# Nanobody substitutions against a Rhodobacterales DUF5333 domain-containing protein

Target sequence: MRRPIRHIAGAVLATLLGAGAGPAAASQDLPPLTENDHVWNSLLSASVGDAIQRKCPTISPRLFRAFRAAKDLERHALSLGYNPAQIEAFLDSSANKARMKAERDAYLAANGVSKDDPESYCRLGREEIARNTLTGSLLRETR

Starting nanobody, numbered sequentially along the chain: DVQLQASGGGSVQAGGSLRLSCVASQNIFSFIVVGWYRQVPGSQRERVALIFGGRIFYAGSVEGRFTISRDNAKNSIYLQMNNLKPEDSAVYYCRASLFFAYWGQGTQVTVSS

Every structure and binding outcome here was computed, and none was measured.

## Mutant 1

Phenylalanine 29 to valine and phenylalanine 31 to leucine in CDR1, with phenylalanine 100 to valine in CDR3: a worse predicted binder. Neither this mutant nor the starting design had a reliable placement on the target, so contacts could not explain the difference. The start remained the baseline.

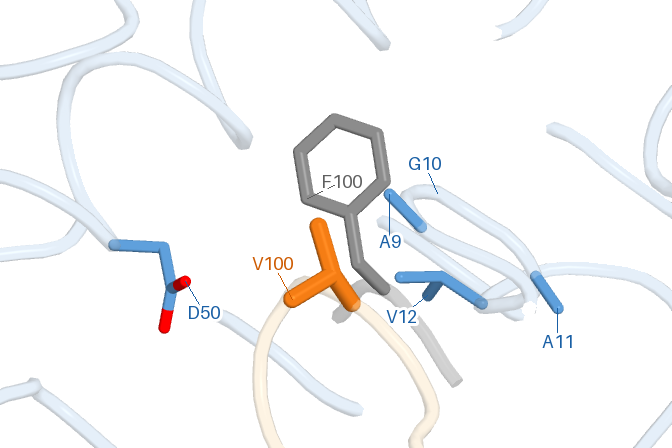
Phenylalanine 100 to valine near target Ala9 to Val12 and Asp50, with the old binder overlaid on the new pose (old side chain gray, new orange, target residues blue). Each close-up shows one of several predicted models, with close polar atoms joined by dashes; a bond that most other predictions lack is treated as absent in the text.

## Mutant 2

Computationally, the binder carrying arginine 55 to glutamine (CDR2) and leucine 98 to phenylalanine (CDR3) bound far more favorably than the baseline. A credible pose emerged, with Phe98 against target Asp50 and Ala66, while Gln55 made no lasting contact. The broad ring may have covered this helical surface better than leucine, though neither substitution was tested alone. This became the baseline.

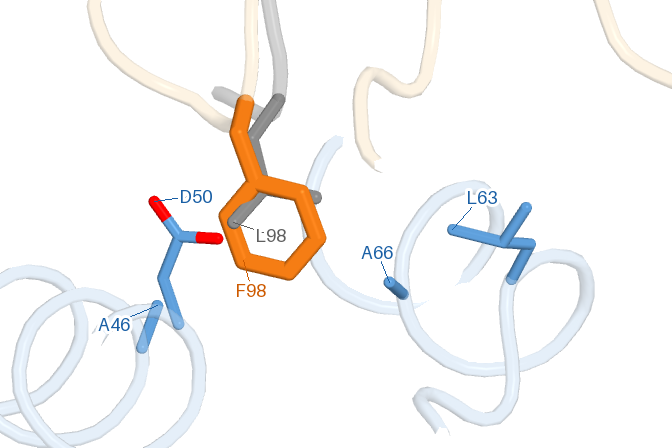
Leucine 98 to phenylalanine near target Ala46, Asp50, Leu63 and Ala66, with the old binder overlaid on the new pose.

## Mutant 3

With glycine 53 to aspartate, tyrosine 58 to leucine and phenylalanine 99 to histidine, the complex was predicted to form far less readily. The CDR2 positions, 53 and 58, had made no stable contacts, but Phe99 had rested on target Leu43, Ala46, Ala66, Ala69 and Ala70. A polar histidine plausibly suited that nonpolar patch poorly, and the pose became uncertain.

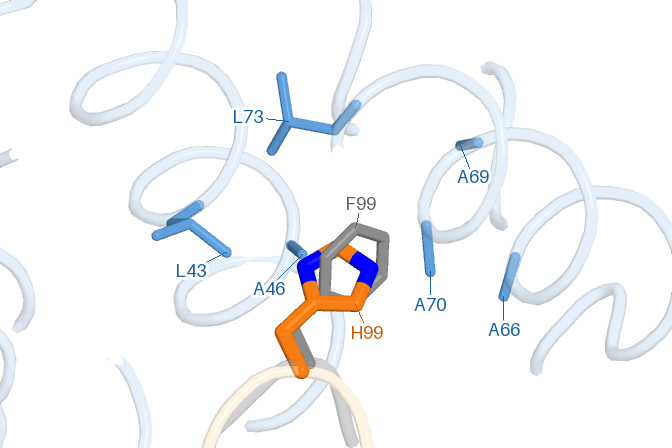
Phenylalanine 99 to histidine beside target Leu43, Ala46, Ala66, Ala69 and Ala70.

## Mutant 4

The predicted effect on affinity of phenylalanine 99 to tryptophan was strongly detrimental. This substitution alone left the binder without a dependable pose. The larger indole may not have fitted between the target's leucine and alanines.

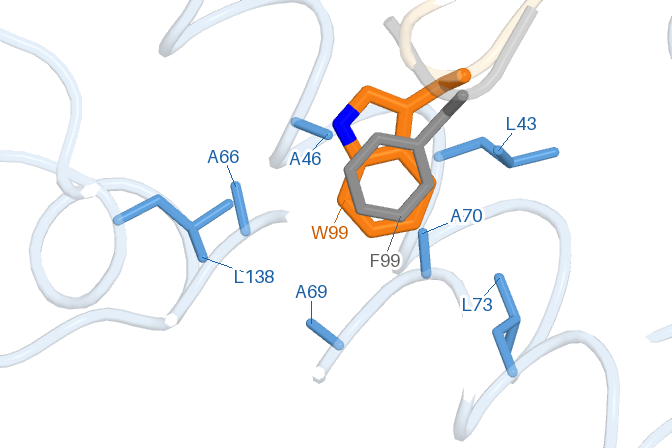
Phenylalanine 99 to tryptophan among target Leu43, Ala46, Ala69, Ala70 and Leu138.

## Mutant 5

After serine 30 to alanine, glycine 53 to isoleucine and isoleucine 56 to valine, predicted binding fell sharply. Ser30 had only grazed target Gln53, Arg54 and Leu63, and the other positions had no consistent partners. Contacts did little to explain why the pose was lost, although replacing glycine could have strained CDR2.

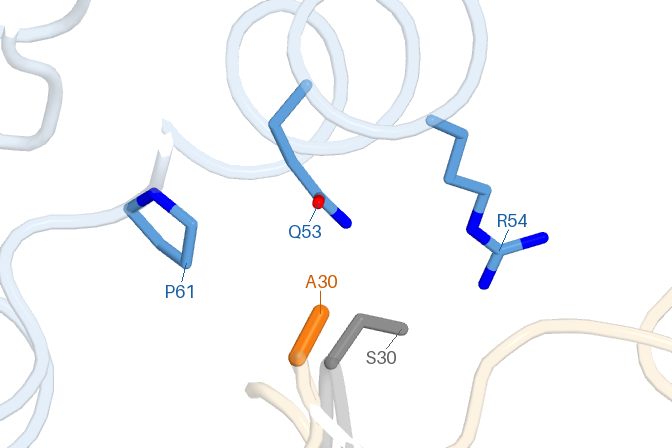
Serine 30 to alanine near target Gln53, Arg54 and Pro61.

## Mutant 6

Phenylalanine 99 to leucine with tyrosine 102 to tryptophan: a much worse predicted binder, with no clear placement. Both altered CDR3 contacts, since Phe99 had covered the nonpolar patch and Tyr102 had leaned on target Lys97. Either change in shape could have been responsible.

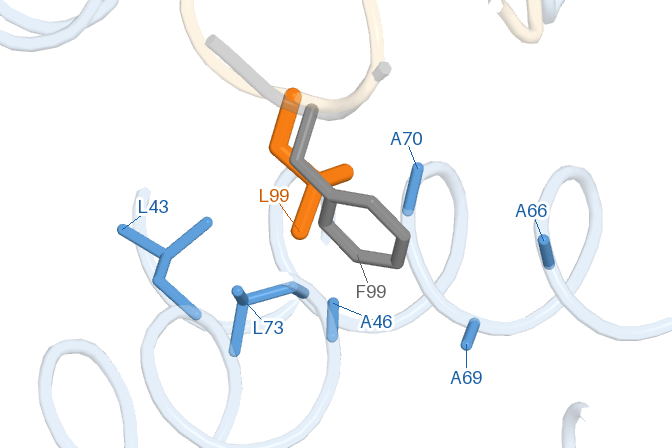
Phenylalanine 99 to leucine beside target Leu43, Ala46, Ala69 and Ala70.

## Mutant 7

In the model, the binder carrying phenylalanine 99 to glycine bound less favorably than the baseline. Gly99 only brushed target Leu43 and Leu91. Binder Phe100 gained contact with target Trp40, while binder Tyr37 left target Gly18. Because a pose survived, leaving the patch uncovered appeared less costly than imposing tryptophan on it.

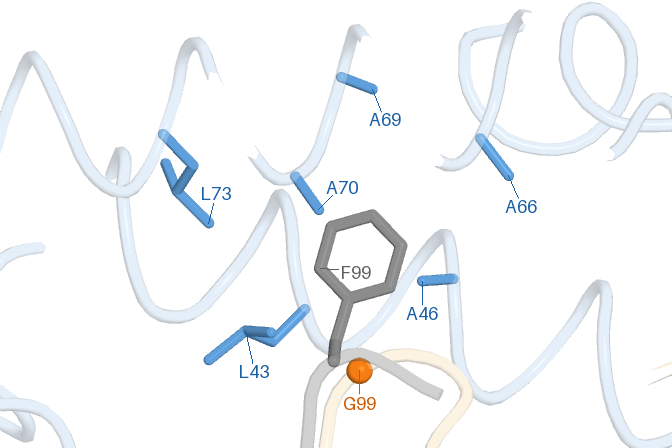
Phenylalanine 99 to glycine near target Leu43, Ala46, Ala66 and Ala70.

## Mutant 8

With arginine 95 to lysine, phenylalanine 98 to arginine and phenylalanine 99 to tryptophan, the complex was expected to form much less readily. The pose dissolved, taking with it both phenylalanines' packing and Arg95's light contacts with target Thr15 to Gly18 and Asp92. Trp99 had done comparable damage alone, so little could be concluded about the others.

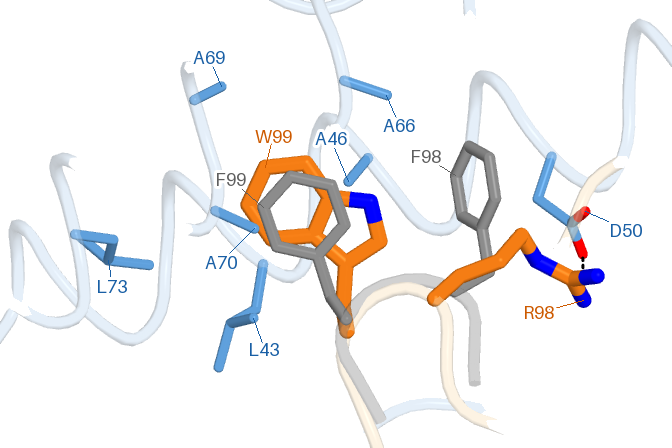
Phenylalanine 98 to arginine and phenylalanine 99 to tryptophan near target Leu43, Ala46, Asp50 and Ala66.

## Mutant 9

The computed effect on affinity of phenylalanine 31 to isoleucine, phenylalanine 99 to leucine and tyrosine 102 to isoleucine was severely detrimental. Aromatic rings that had met target Leu63 (lightly), the nonpolar patch and Lys97 all became aliphatic, and no convincing pose remained. Hydrophobicity alone seemed insufficient to hold this arrangement.

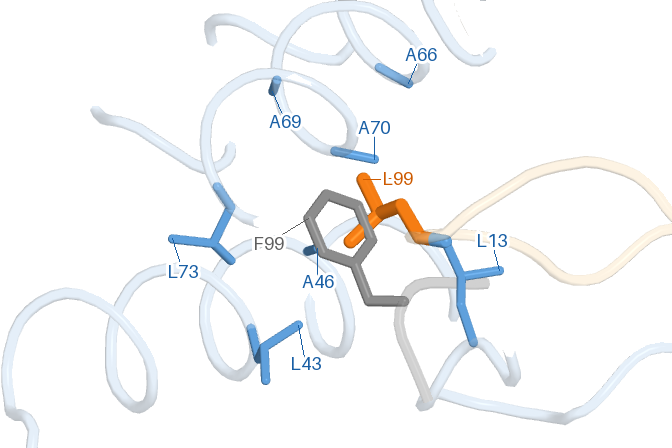
Phenylalanine 99 to leucine near target Leu13, Leu43, Ala46 and Ala70.

## Mutant 10

Following phenylalanine 29 to tryptophan, isoleucine 32 to leucine and arginine 95 to glycine, predicted binding was greatly reduced and the placement unresolved. Ile32 had sat against target Ala66 and Phe67, whereas Phe29 and Arg95 had made only glancing contacts. Altered branching at position 32 may have mattered, but it was not isolated.

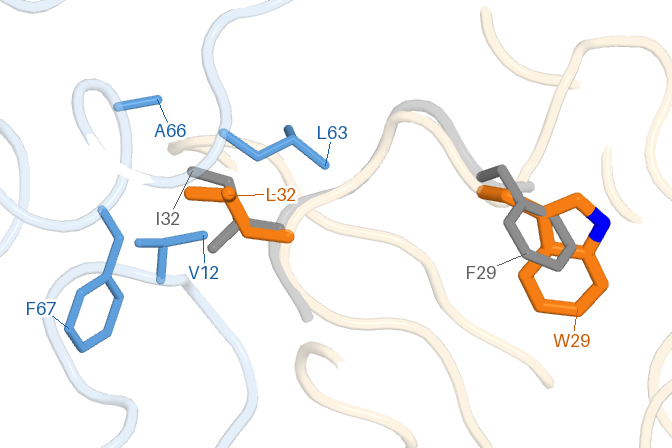
Isoleucine 32 to leucine and phenylalanine 29 to tryptophan near target Val12, Leu63, Ala66 and Phe67.

## Mutant 11

Serine 30 to arginine, phenylalanine 98 to histidine and tyrosine 102 to lysine: a far worse predicted binder, lacking a reliable pose. Arg30 and Lys102 put positive charges at positions that had faced target Arg54 and Lys97, respectively, so repulsion was plausible. His98 also offered target Ala66 a smaller, more polar ring.

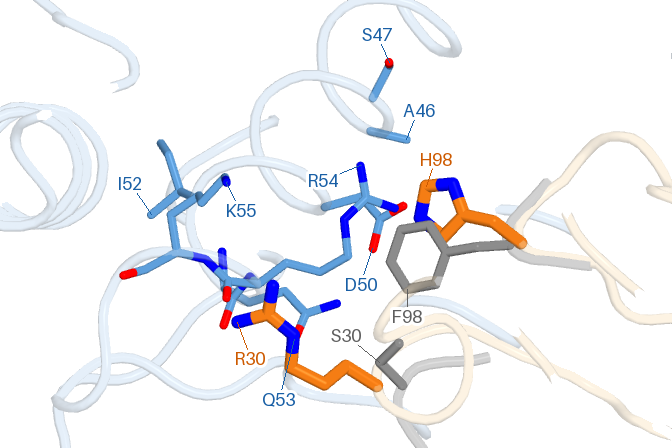
Serine 30 to arginine and phenylalanine 98 to histidine, overlaid on the earlier pose near target Ala46, Asp50, Gln53 and Arg54.

## Mutant 12

Computationally, the binder carrying phenylalanine 57 to leucine, serine 97 to phenylalanine and phenylalanine 99 to valine bound comparably to the baseline. Val99 kept target Leu43 and Ala46 and added Ser47, but gave up Ala66, Ala69 and Ala70. Where Ser97 had skimmed target Leu16, Phe97 lay against Leu16, Ala70 and Leu91, perhaps compensating for the missing ring. Leu57 brushed target Ile5, and binder Phe100 lost target Leu43. Mutant 2 remained the baseline.

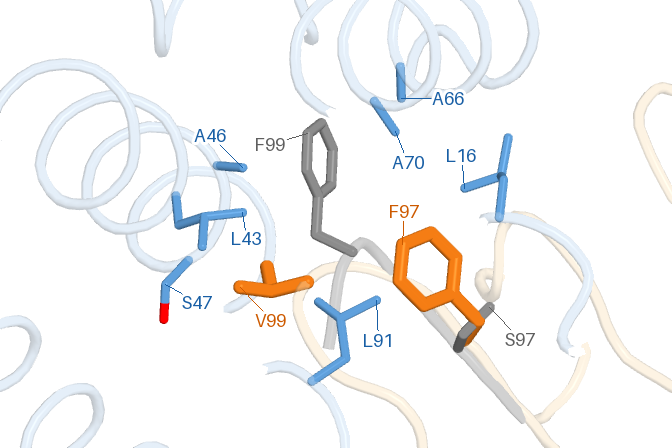
Phenylalanine 99 to valine and serine 97 to phenylalanine among target Leu16, Leu43, Ala46, Ala70 and Leu91.

## Mutant 13

With isoleucine 56 to alanine, phenylalanine 57 to arginine and tyrosine 102 to isoleucine, the complex was predicted to form far less readily, and its pose was indeterminate. Only Tyr102 had held a steady contact, with target Lys97. Losing a ring that could lie along the lysine's hydrocarbon chain may have contributed, as could changes within CDR2.

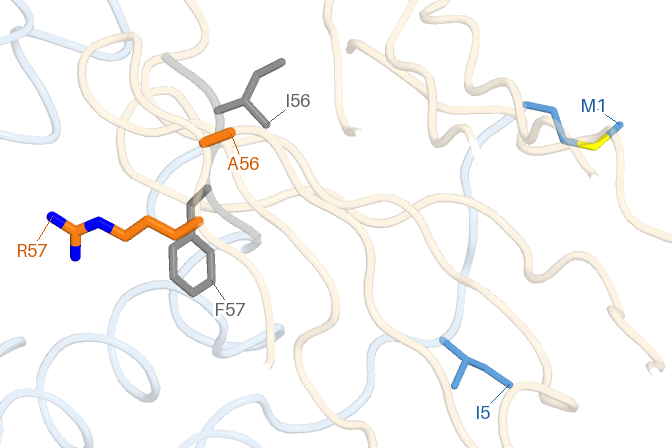
Phenylalanine 57 to arginine and isoleucine 56 to alanine near target Met1 and Ile5.

## Mutant 14

The modelled effect on affinity of phenylalanine 31 to aspartate was strongly detrimental. Phe31 had made only slight contact with target Leu63, too little to explain the loss of the pose. The ring may have supported CDR1's shape, which would also fit the poorer mutants containing leucine or isoleucine there.

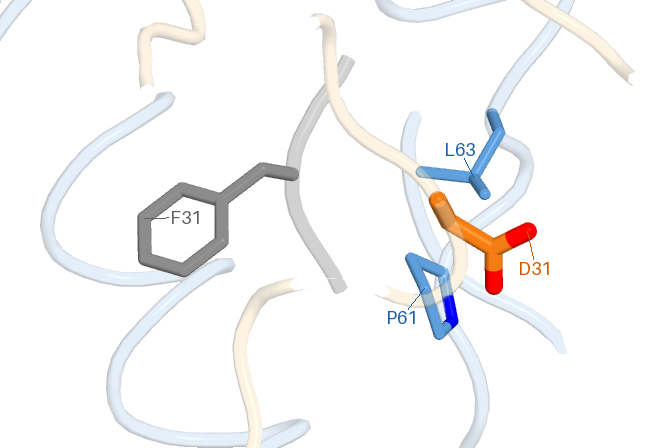
Phenylalanine 31 to aspartate, overlaid on the earlier pose near target Pro61 and Leu63.

## Mutant 15

After phenylalanine 29 to tyrosine, serine 30 to glycine and alanine 101 to serine, predicted binding improved. Tyr29 still grazed target Leu63, and Gly30 added Asp50 to its light contacts. Ser101 preserved alanine's backbone hydrogen bonds to target Leu91 and Lys97. Binder Val33, Tyr37 and Phe99 lost target Leu17, Gly18 and Ala66, respectively, so contacts did not readily explain the gain. All three substitutions entered the baseline.

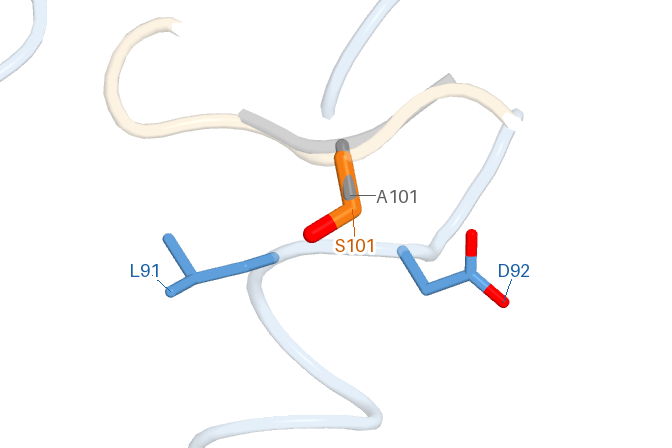
Alanine 101 to serine beside target Leu91 and Asp92.

## Mutant 16

Phenylalanine 52 to glutamate in CDR2: a far better predicted binder. Glu52 lay against target Phe67, as phenylalanine had, and the backbone of binder Gly30 gained a hydrogen bond to target Gln53. No salt bridge appeared at position 52, so the benefit may have come indirectly, through a reseating of the loops. This became the baseline.

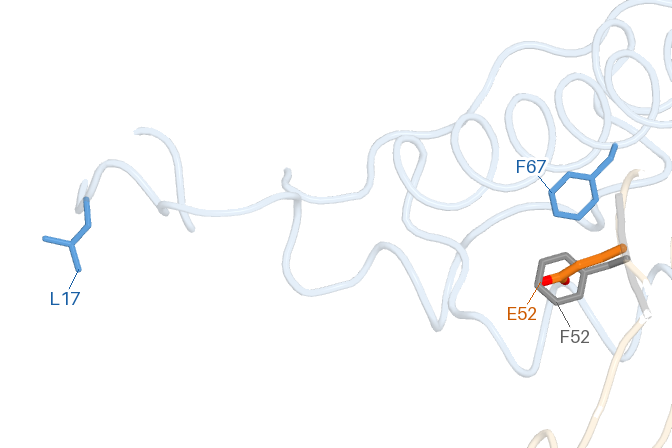
Phenylalanine 52 to glutamate near target Leu17 and Phe67.

## Mutant 17

In the model, the binder carrying phenylalanine 98 to arginine bound far less favorably than the baseline. Arg98 formed a salt bridge with target Asp50, but lost the ring's contacts with Ala46 and Ala66 and approached the like-charged Arg54. CDR1 lost its hydrogen bonds from Asn27 to target Arg54 and from Gly30 to target Gln53, along with Phe31's packing against Arg54. Binder Glu52 gained a salt bridge with target Lys71, yet the new ion pairs apparently could not offset these losses.

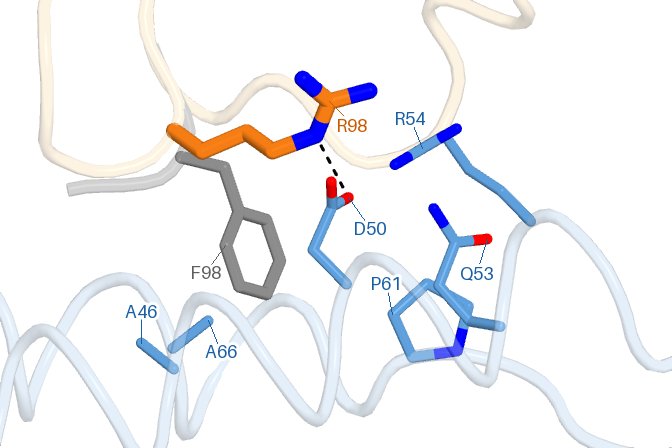
Phenylalanine 98 to arginine among target Ala46, Asp50, Arg54 and Ala66.

## What the predictions favored

Mutant 16 was the best design, with a confidently modelled interface and far better predicted binding than the start. It carried Tyr29, Gly30, Glu52, Gln55, Phe98 and Ser101.

Final sequence: DVQLQASGGGSVQAGGSLRLSCVASQNIYGFIVVGWYRQVPGSQRERVALIEGGQIFYAGSVEGRFTISRDNAKNSIYLQMNNLKPEDSAVYYCRASFFFSYWGQGTQVTVSS

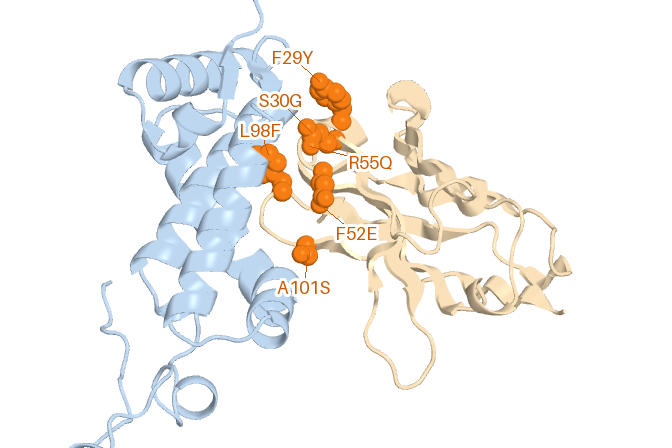
The final complex, with the target pale blue, the binder pale orange and side chains differing from the start as orange spheres.

The predictions favored an aromatic CDR3 laid across the target's helices. Phe98 covered target Ala46, Asp50 and Ala66, while Phe99 met Leu43, Ala46, Ala69, Ala70, Leu73 and Leu138. Phe100 reached target Leu43, Leu91, Asn96, Lys97 and Met100, and Tyr102 rested on Lys97.

Polar contacts bordered this core. Binder Arg95, Ser101 and framework Trp103 engaged target Glu88, and Ser101's backbone bonded to target Leu91 and Lys97. In CDR1, Gln26, Asn27 and Phe31 held target Arg54, and Gly30 bonded to target Gln53. Binder Ile32, Val33 and Glu52 gathered around target Phe67, with glutamate clearly preferred to phenylalanine at position 52.

The predictions disfavored arginine at 98 despite its salt bridge, aspartate at 31, and tryptophan or glycine at 99. Valine at 99 was tolerated in a mutant that also supplied a ring at 97. Overall, they favored well-fitted phenylalanines over the target's leucines and alanines, with polar partners around the rim and no added positive charge near target Arg54.